# Fitting a helical minibinder to a STAS/SEC14 domain

How does a small protein cover a surface where oily rings lie among charged and polar groups? This site on a STAS/SEC14 domain-containing protein from Hymenobacteraceae poses that problem: burying hydrophobic side chains is generally favorable, but polar groups stripped of water need new partners.

Target sequence: MKTEIKNAFGKVIFTAEYDAANRLVYNEWFGYQTREGIITAANAGLEVIARHRCPLLLNDNTAVLGPWDHAVDWIAQDWTPRAIAAGLTHFAHIVSPESFAALSAEAMASGIASSFQMRIFGNVPAARAWLRAAR

Starting binder, with 77 residues in three helices: SLERYYKFKREKVGISPEQERLLRRARRLQARLGEVDAGDDDALDGERRREAAEIIAELDVARREFKVAAIERRRQQ

Modelled complex:
Amino acid sequence: MKTEIKNAFGKVIFTAEYDAANRLVYNEWFGYQTREGIITAANAGLEVIARHRCPLLLNDNTAVLGPWDHAVDWIAQDWTPRAIAAGLTHFAHIVSPESFAALSAEAMASGIASSFQMRIFGNVPAARAWLRAAR
Amino acid sequence: SLERYYKFKREKVGISPEQERLLRRARRLQARLGEVDAGDDDALDGERRREAAEIIAELDVARREFKVAAIERRRQQ
Repeated sequence: MKTEIKNAFGKVIFTAEYDAANRLVYNEWFGYQTREGIITAANAGLEVIARHRCPLLLNDNTAVLGPWDHAVDWIAQDWTPRAIAAGLTHFAHIVSPESFAALSAEAMASGIASSFQMRIFGNVPAARAWLRAAR
Repeated sequence: SLERYYKFKREKVGISPEQERLLRRARRLQARLGEVDAGDDDALDGERRREAAEIIAELDVARREFKVAAIERRRQQ
């Protein structure tokens, strides 16, 4: 089952799905992301992580168009501790190079405590390989 | 603070002044988009949609310009 979050205009901004074959949660984000949309969607994604006690998150921002670092403090201070408590150990973050979203991912990486591992990738295959090897 | 954040971007990530200007503009536009997205319900739906479309058009311009500036900076390195 795929979790789906829409904005006020009915456009999908986020999906999350547990990938049982690879034992990971796959998040995909779309378009320009508002702070409230990020909070709603990230919390929905966390519920999927918690339900499965899933240690691996593949967070795909390839289709994100704008910056999202206006939510970085909240992610670091509120979401991340709850995700760690739910069992998350590895967070693979996929971005398009040379994008606003890539800069936001760097800001998030610099603000996150070293209590779990986060890495930034330019493509899905590299991220999946890292998660597969992660233990 | 915001100014420490932009200082980090300039010094650690190495974005150009043009990229920083575009990033600041994009962030302000996205804050405005968040206000429109969170606005009152159905009574203003057509107006909200038009306003959101206008903000998105400006964001699209800033995004394209940012990509050009990023490519140009990399070529000069």

Every structure and binding outcome here comes from computational prediction rather than measurement. Each variant is built from and compared with the baseline, the best design so far. Residues belong to the binder unless marked as the target's.

## 1. Leu59Lys/Asp60Asn

What happens when Leu59Lys/Asp60Asn makes helix 3 more positive?

Result: The variant scores far below the baseline. Both original residues pack against and hydrogen-bond to target Tyr32. Lysine may be costly to bury there, but no reliable pose emerges, and neither edit can be blamed alone.

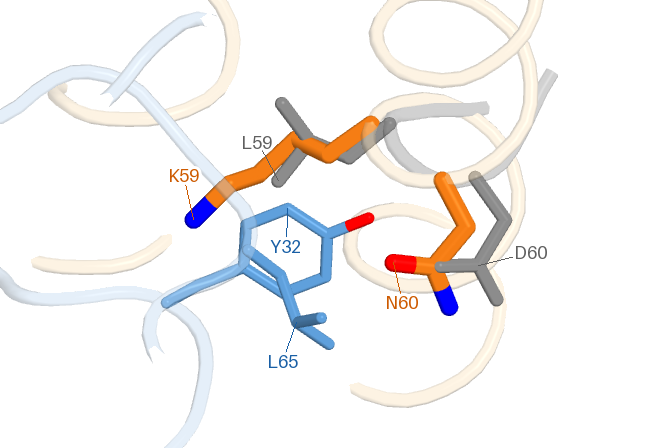
Leu59Lys/Asp60Asn is overlaid on the earlier pose near target Tyr32 and Leu65, with old side chains gray, new ones orange and target residues blue. Here and below, any dashes link polar atoms that lie close in one sampled model; the text counts only contacts that most of the models share.

## 2. Ile56Val/Arg63Pro

How does helix 3 respond to Ile56Val/Arg63Pro?

Result: Predicted binding is much weaker. In the baseline, Ile56 rests on target Tyr32, while Arg63 hydrogen-bonds to it and touches target Leu65 and Phe100. The variant cannot be placed with confidence, leaving the cause unresolved.

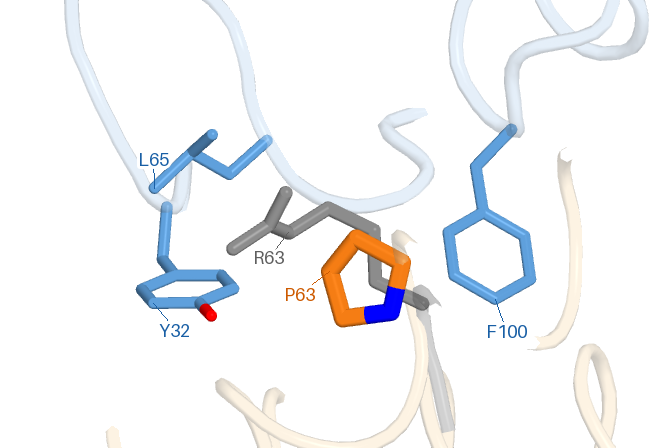
Arg63Pro is shown with target Tyr32, Leu65 and Phe100.

## 3. Arg74Tyr

Does Arg74Tyr, late in helix 3, make a difference?

Result: The variant scores about level, and the baseline stays. A salt bridge to target Glu98 disappears, and tyrosine finds no steady partner, suggesting that this charge pair contributes little.

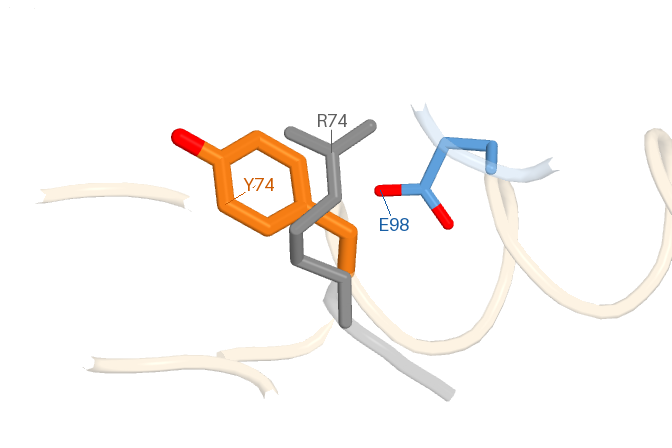
Arg74Tyr is shown with target Glu98.

## 4. Leu59Val/Arg63Glu

What follows when Leu59Val/Arg63Glu shortens one side chain and reverses another's charge?

Result: The pair underperforms in silico. Both positions lose their hydrogen bonds to target Tyr32, although Val59 still touches it. Glu63 bonds instead to the backbone of target Gly66 and Phe100, apparently an insufficient exchange.

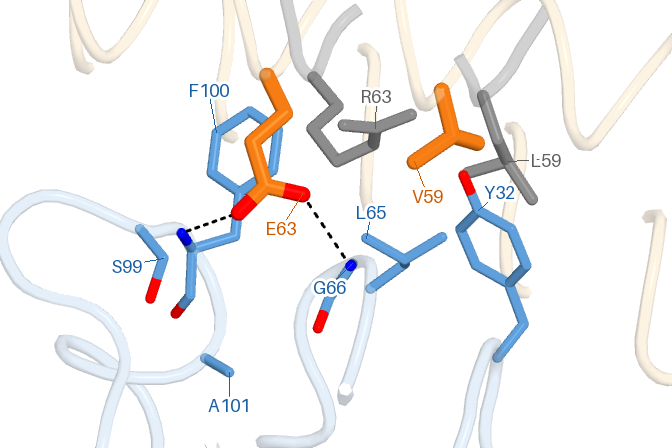
Leu59Val/Arg63Glu appears with target Tyr32, Gly66, Ser99 and Phe100.

## 5. Lys9Ile/Arg48Tyr

How does Lys9Ile/Arg48Tyr fare, removing charges from helices 1 and 3?

Result: Predicted binding is essentially unchanged, and neither edit is kept. Ile9 retains packing against target Leu103 but loses lysine's hydrogen bond to its backbone. Tyr48 only grazes target Phe9, where arginine packed. New contacts with target Glu106 and Ala8 may compensate.

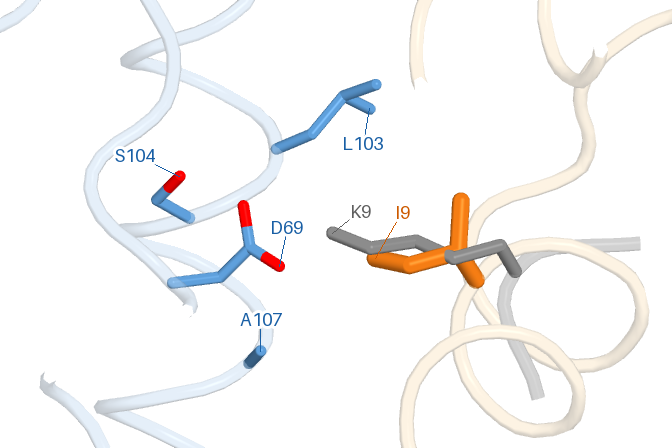
Lys9Ile appears with target Asp69, Leu103, Ser104 and Ala107.

## 6. Gln30Trp/Leu59Ile

What does Gln30Trp/Leu59Ile do, with a ring on helix 2 and altered branching on helix 3?

Result: It scores far below the baseline. Gln30 originally hydrogen-bonds to the backbone of target Gln33 and Pro67, while Leu59 meets target Tyr32. Tryptophan may be too bulky, but without a dependable pose or separate edits, that remains conjecture.

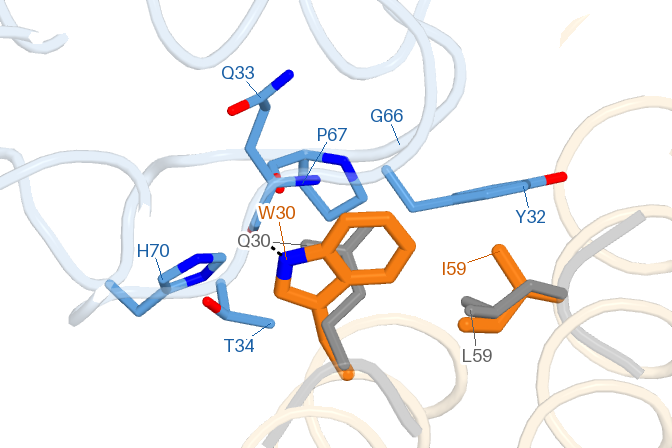
Gln30Trp/Leu59Ile is drawn with target Tyr32, Gln33 and Pro67.

## 7. Ala62Glu/Phe66Leu

Where does Ala62Glu/Phe66Leu, on helix 3, leave the design?

Result: Predicted binding is weaker. Phe66 spans target Ser99, Phe100 and Leu103, whereas leucine reaches only the phenylalanine. Ala62 hardly meets the target, and Glu62 makes no lasting contact. Reduced coverage is a plausible cause, though the edits are not separated.

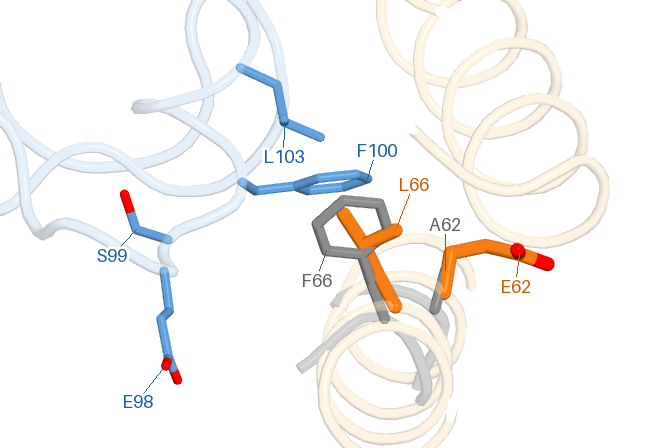
Ala62Glu/Phe66Leu is drawn with target Glu98, Ser99, Phe100 and Leu103.

## 8. Asp37Leu/Asp45Glu

What comes of Asp37Leu/Asp45Glu, on helices 2 and 3?

Result: The variant outperforms the baseline in silico and replaces it. Asp37's hydrogen bond to the backbone of target Ala8 gives way to leucine packing against target Asn7 and Phe9. Position 45 only brushes that ring, before and after. Hydrophobic packing may explain the gain, although neither edit is tested alone.

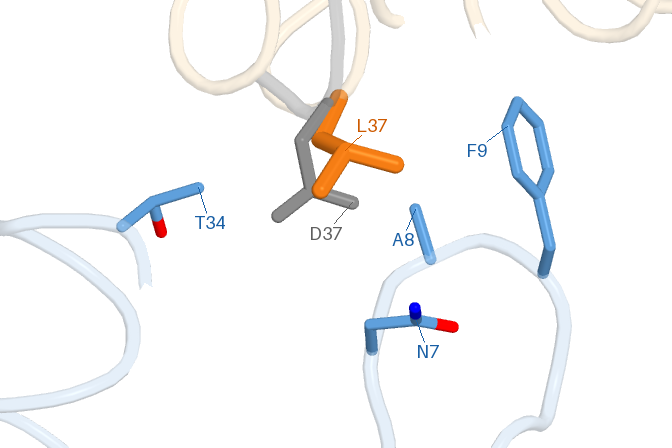
Asp37Leu is shown with target Asn7, Ala8, Phe9 and Thr34.

## 9. Asp60Val

What if Asp60Val makes another aspartate hydrophobic, this time on helix 3?

Result: Predicted binding is far weaker. Valine loses aspartate's hydrogen bonds to target Tyr32 and scarcely touches it. Leu59 and Arg63 lose their bonds to it too, suggesting that Asp60 organizes a polar network around the tyrosine.

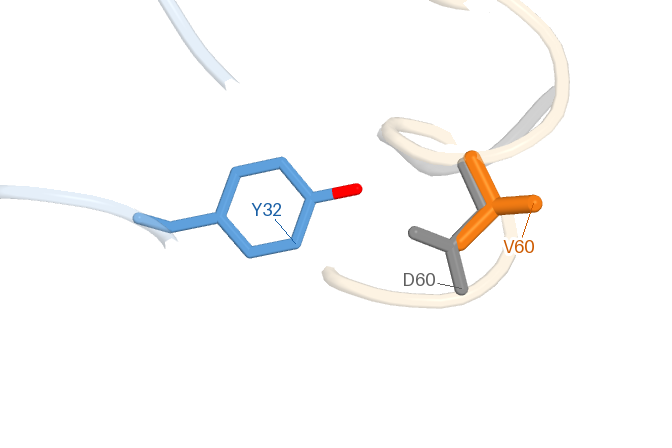
Asp60Val is shown with target Tyr32.

## 10. Leu23Gln/Arg63Pro

How does the helix 3 proline fare alongside a helix 2 edit, in Leu23Gln/Arg63Pro?

Result: The pair roughly matches the baseline in silico and is not kept. Gln23 preserves packing against target Pro67 and Phe100 and adds a hydrogen bond to target Asp69. Pro63 still touches target Leu65 and Phe100 but loses the bond to target Tyr32. Gains may offset losses, even though proline usually strains helices.

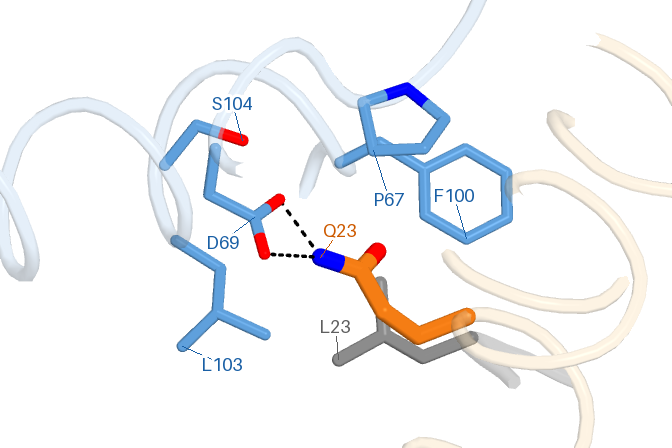
Leu23Gln appears with target Pro67, Asp69 and Phe100.

## 11. Gly34Leu

What happens when Gly34Leu adds a side chain to helix 2?

Result: The variant scores far below the baseline. Glycine barely reaches target Thr34, while leucine packs against it and target Glu36. However, Gln30 loses contact with target Tyr32, and Leu33 with target Thr34. The added bulk may displace its neighbors.

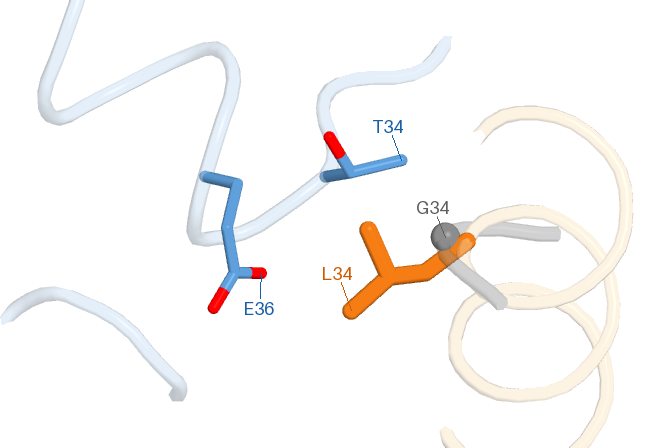
Gly34Leu appears with target Thr34 and Glu36.

## 12. Gly34Asn/Asp60Ser

How do the uncharged polar side chains of Gly34Asn/Asp60Ser compare?

Result: The variant underperforms in silico. Asn34 presses against target Thr34, Ser60 loses aspartate's bonds to target Tyr32, and Gln30 loses its bond to the backbone of target Pro67. Either crowding or the thinner polar network could be responsible.

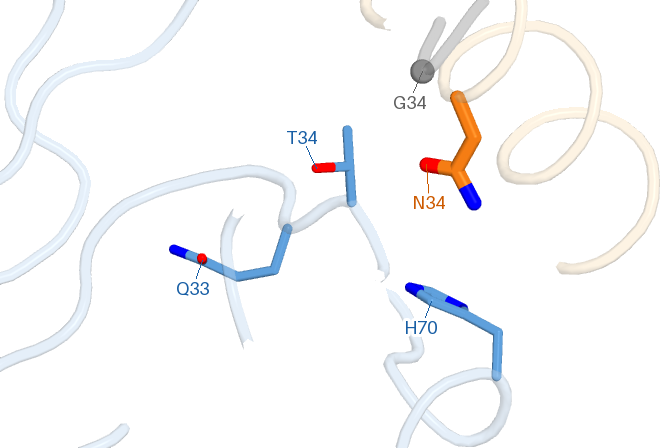
Gly34Asn is drawn with target Gln33, Thr34 and His70.

## 13. Lys9Tyr

What does an aromatic side chain do on helix 1, in Lys9Tyr?

Result: Predicted binding is stronger, and the edit joins the baseline. Lys9 at this stage only packs against target Leu103. Tyrosine covers target Leu103 and Ala107, hydrogen-bonding to the former's backbone and to target Asp69. A ring tipped with a hydroxyl seems to suit this mixed patch.

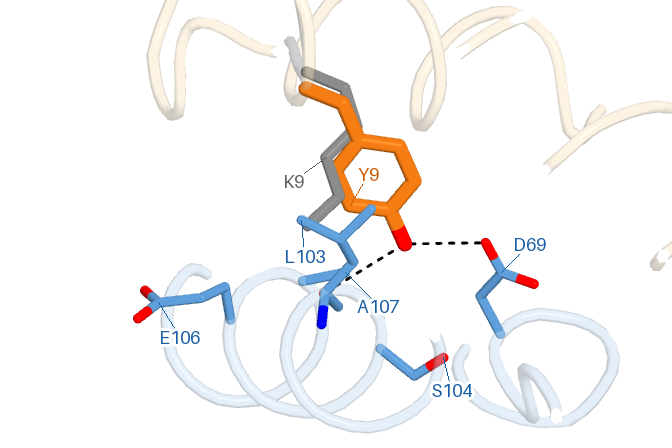
Lys9Tyr is drawn with target Asp69, Leu103 and Ala107.

## 14. Tyr5Met/Arg63Ala

What follows when Tyr5Met/Arg63Ala removes polar groups from helices 1 and 3?

Result: The pair scores below the baseline. Met5 touches target Asp69 and Ala107 but lacks tyrosine's packing against target Val72 and hydrogen bond to target Asp73. Ala63 keeps target Phe100 while losing target Tyr32 and Leu65. Either set of losses could matter.

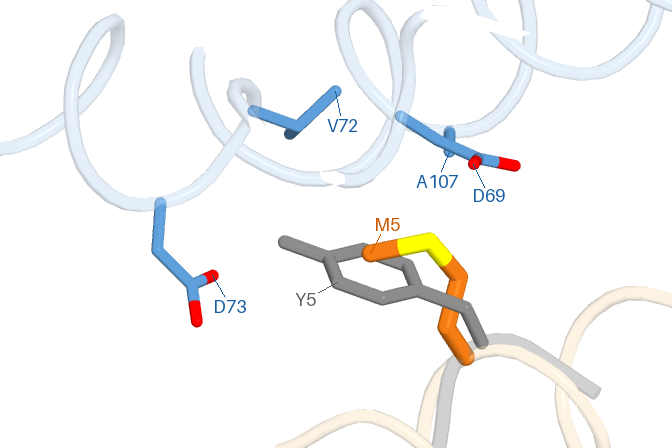
Tyr5Met is shown with target Asp69, Val72, Asp73 and Ala107.

## 15. Phe66Val

How does Phe66Val, a lone edit on helix 3, perform?

Result: Predicted binding is weaker. The baseline's ring covers target Glu98, Ser99, Phe100 and Leu103, while valine reaches only target Phe100. As with leucine earlier, a smaller hydrophobic group seems unable to span this patch.

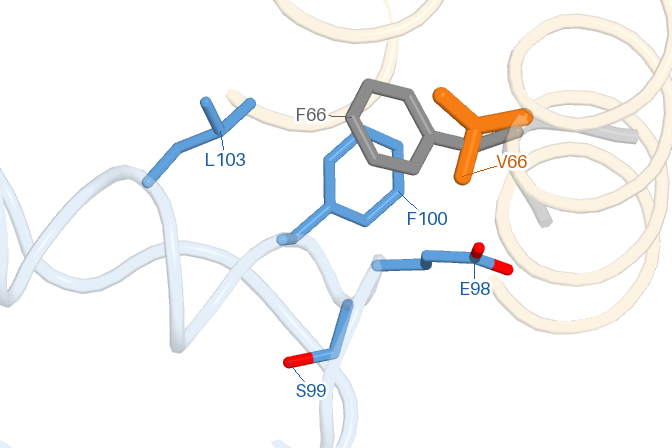
Phe66Val is shown with target Glu98, Ser99, Phe100 and Leu103.

## 16. Arg27Asn/Gln30Met

What does Arg27Asn/Gln30Met do on adjacent turns of helix 2?

Result: It scores above the baseline, and both edits are kept. Arg27 touched target His70, whereas Asn27 packs against target Pro67 and hydrogen-bonds to target Asp69. Met30 gives up glutamine's hydrogen bonds but lies across target Tyr32, Gln33, Thr34, Pro67 and His70. Flexible packing, the new polar bond or both may account for the gain.

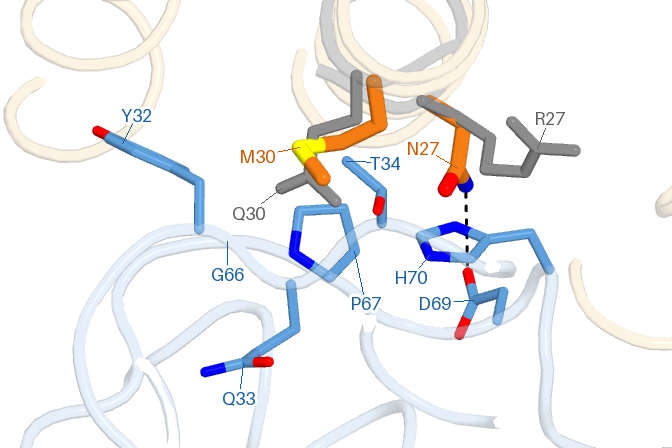
Arg27Asn/Gln30Met appears with target Tyr32, Thr34, Pro67, Asp69 and His70.

## 17. Ile56Leu

Does moving a side-chain branch on helix 3 matter, in Ile56Leu?

Result: The variant scores about the same, so Ile56 stays. Both isomers rest against target Tyr32, which appears to accept either shape.

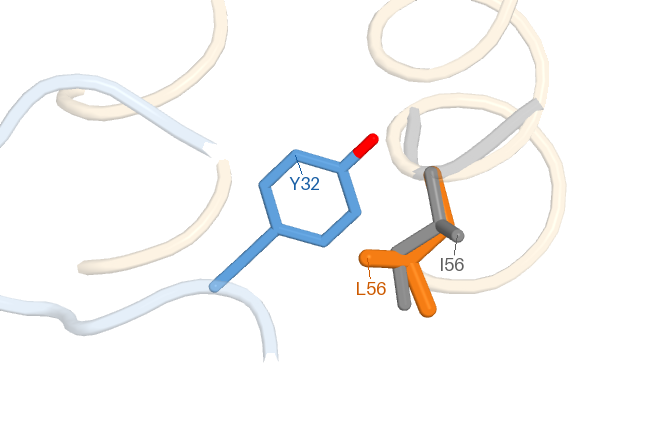
Ile56Leu appears with target Tyr32.

## What this target wants

The best design is variant 16, carrying Lys9Tyr/Arg27Asn/Gln30Met/Asp37Leu/Asp45Glu. Its predicted binding is far stronger than the start's, and its interface is modelled with confidence.

Final sequence: SLERYYKFYREKVGISPEQERLLRRANRLMARLGEVLAGDDDALEGERRREAAEIIAELDVARREFKVAAIERRRQQ

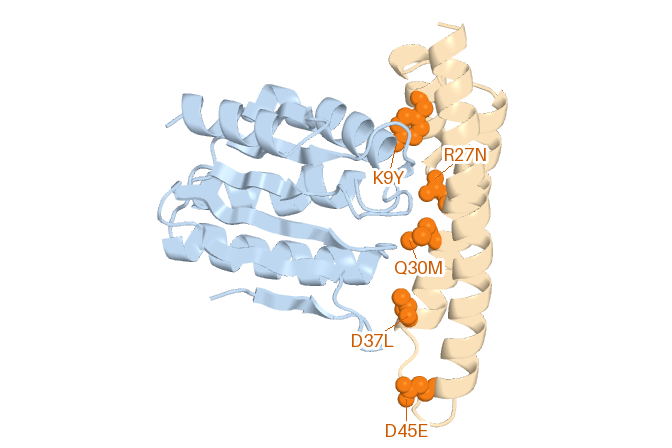
The final complex shows the target in pale blue and the binder in pale orange, with side chains that differ from the start as orange spheres.

The predictions favor surrounding target Tyr32 with hydrogen bonds from Asp60 and aliphatic packing from positions 56 and 59. Arg63 joins that network, though one paired variant tolerates its loss. They also favor a broad aromatic at 66 over target Phe100 and Leu103, and tyrosine at 9 reaching target Asp69. Paired edits support a short amide at 27, flexible methionine at 30 and leucine at 37 beside target Phe9.

The models argue against adding bulk at Gly34, shrinking Phe66 or removing Asp60's carboxylate, while the salt bridge from Arg74 appears optional.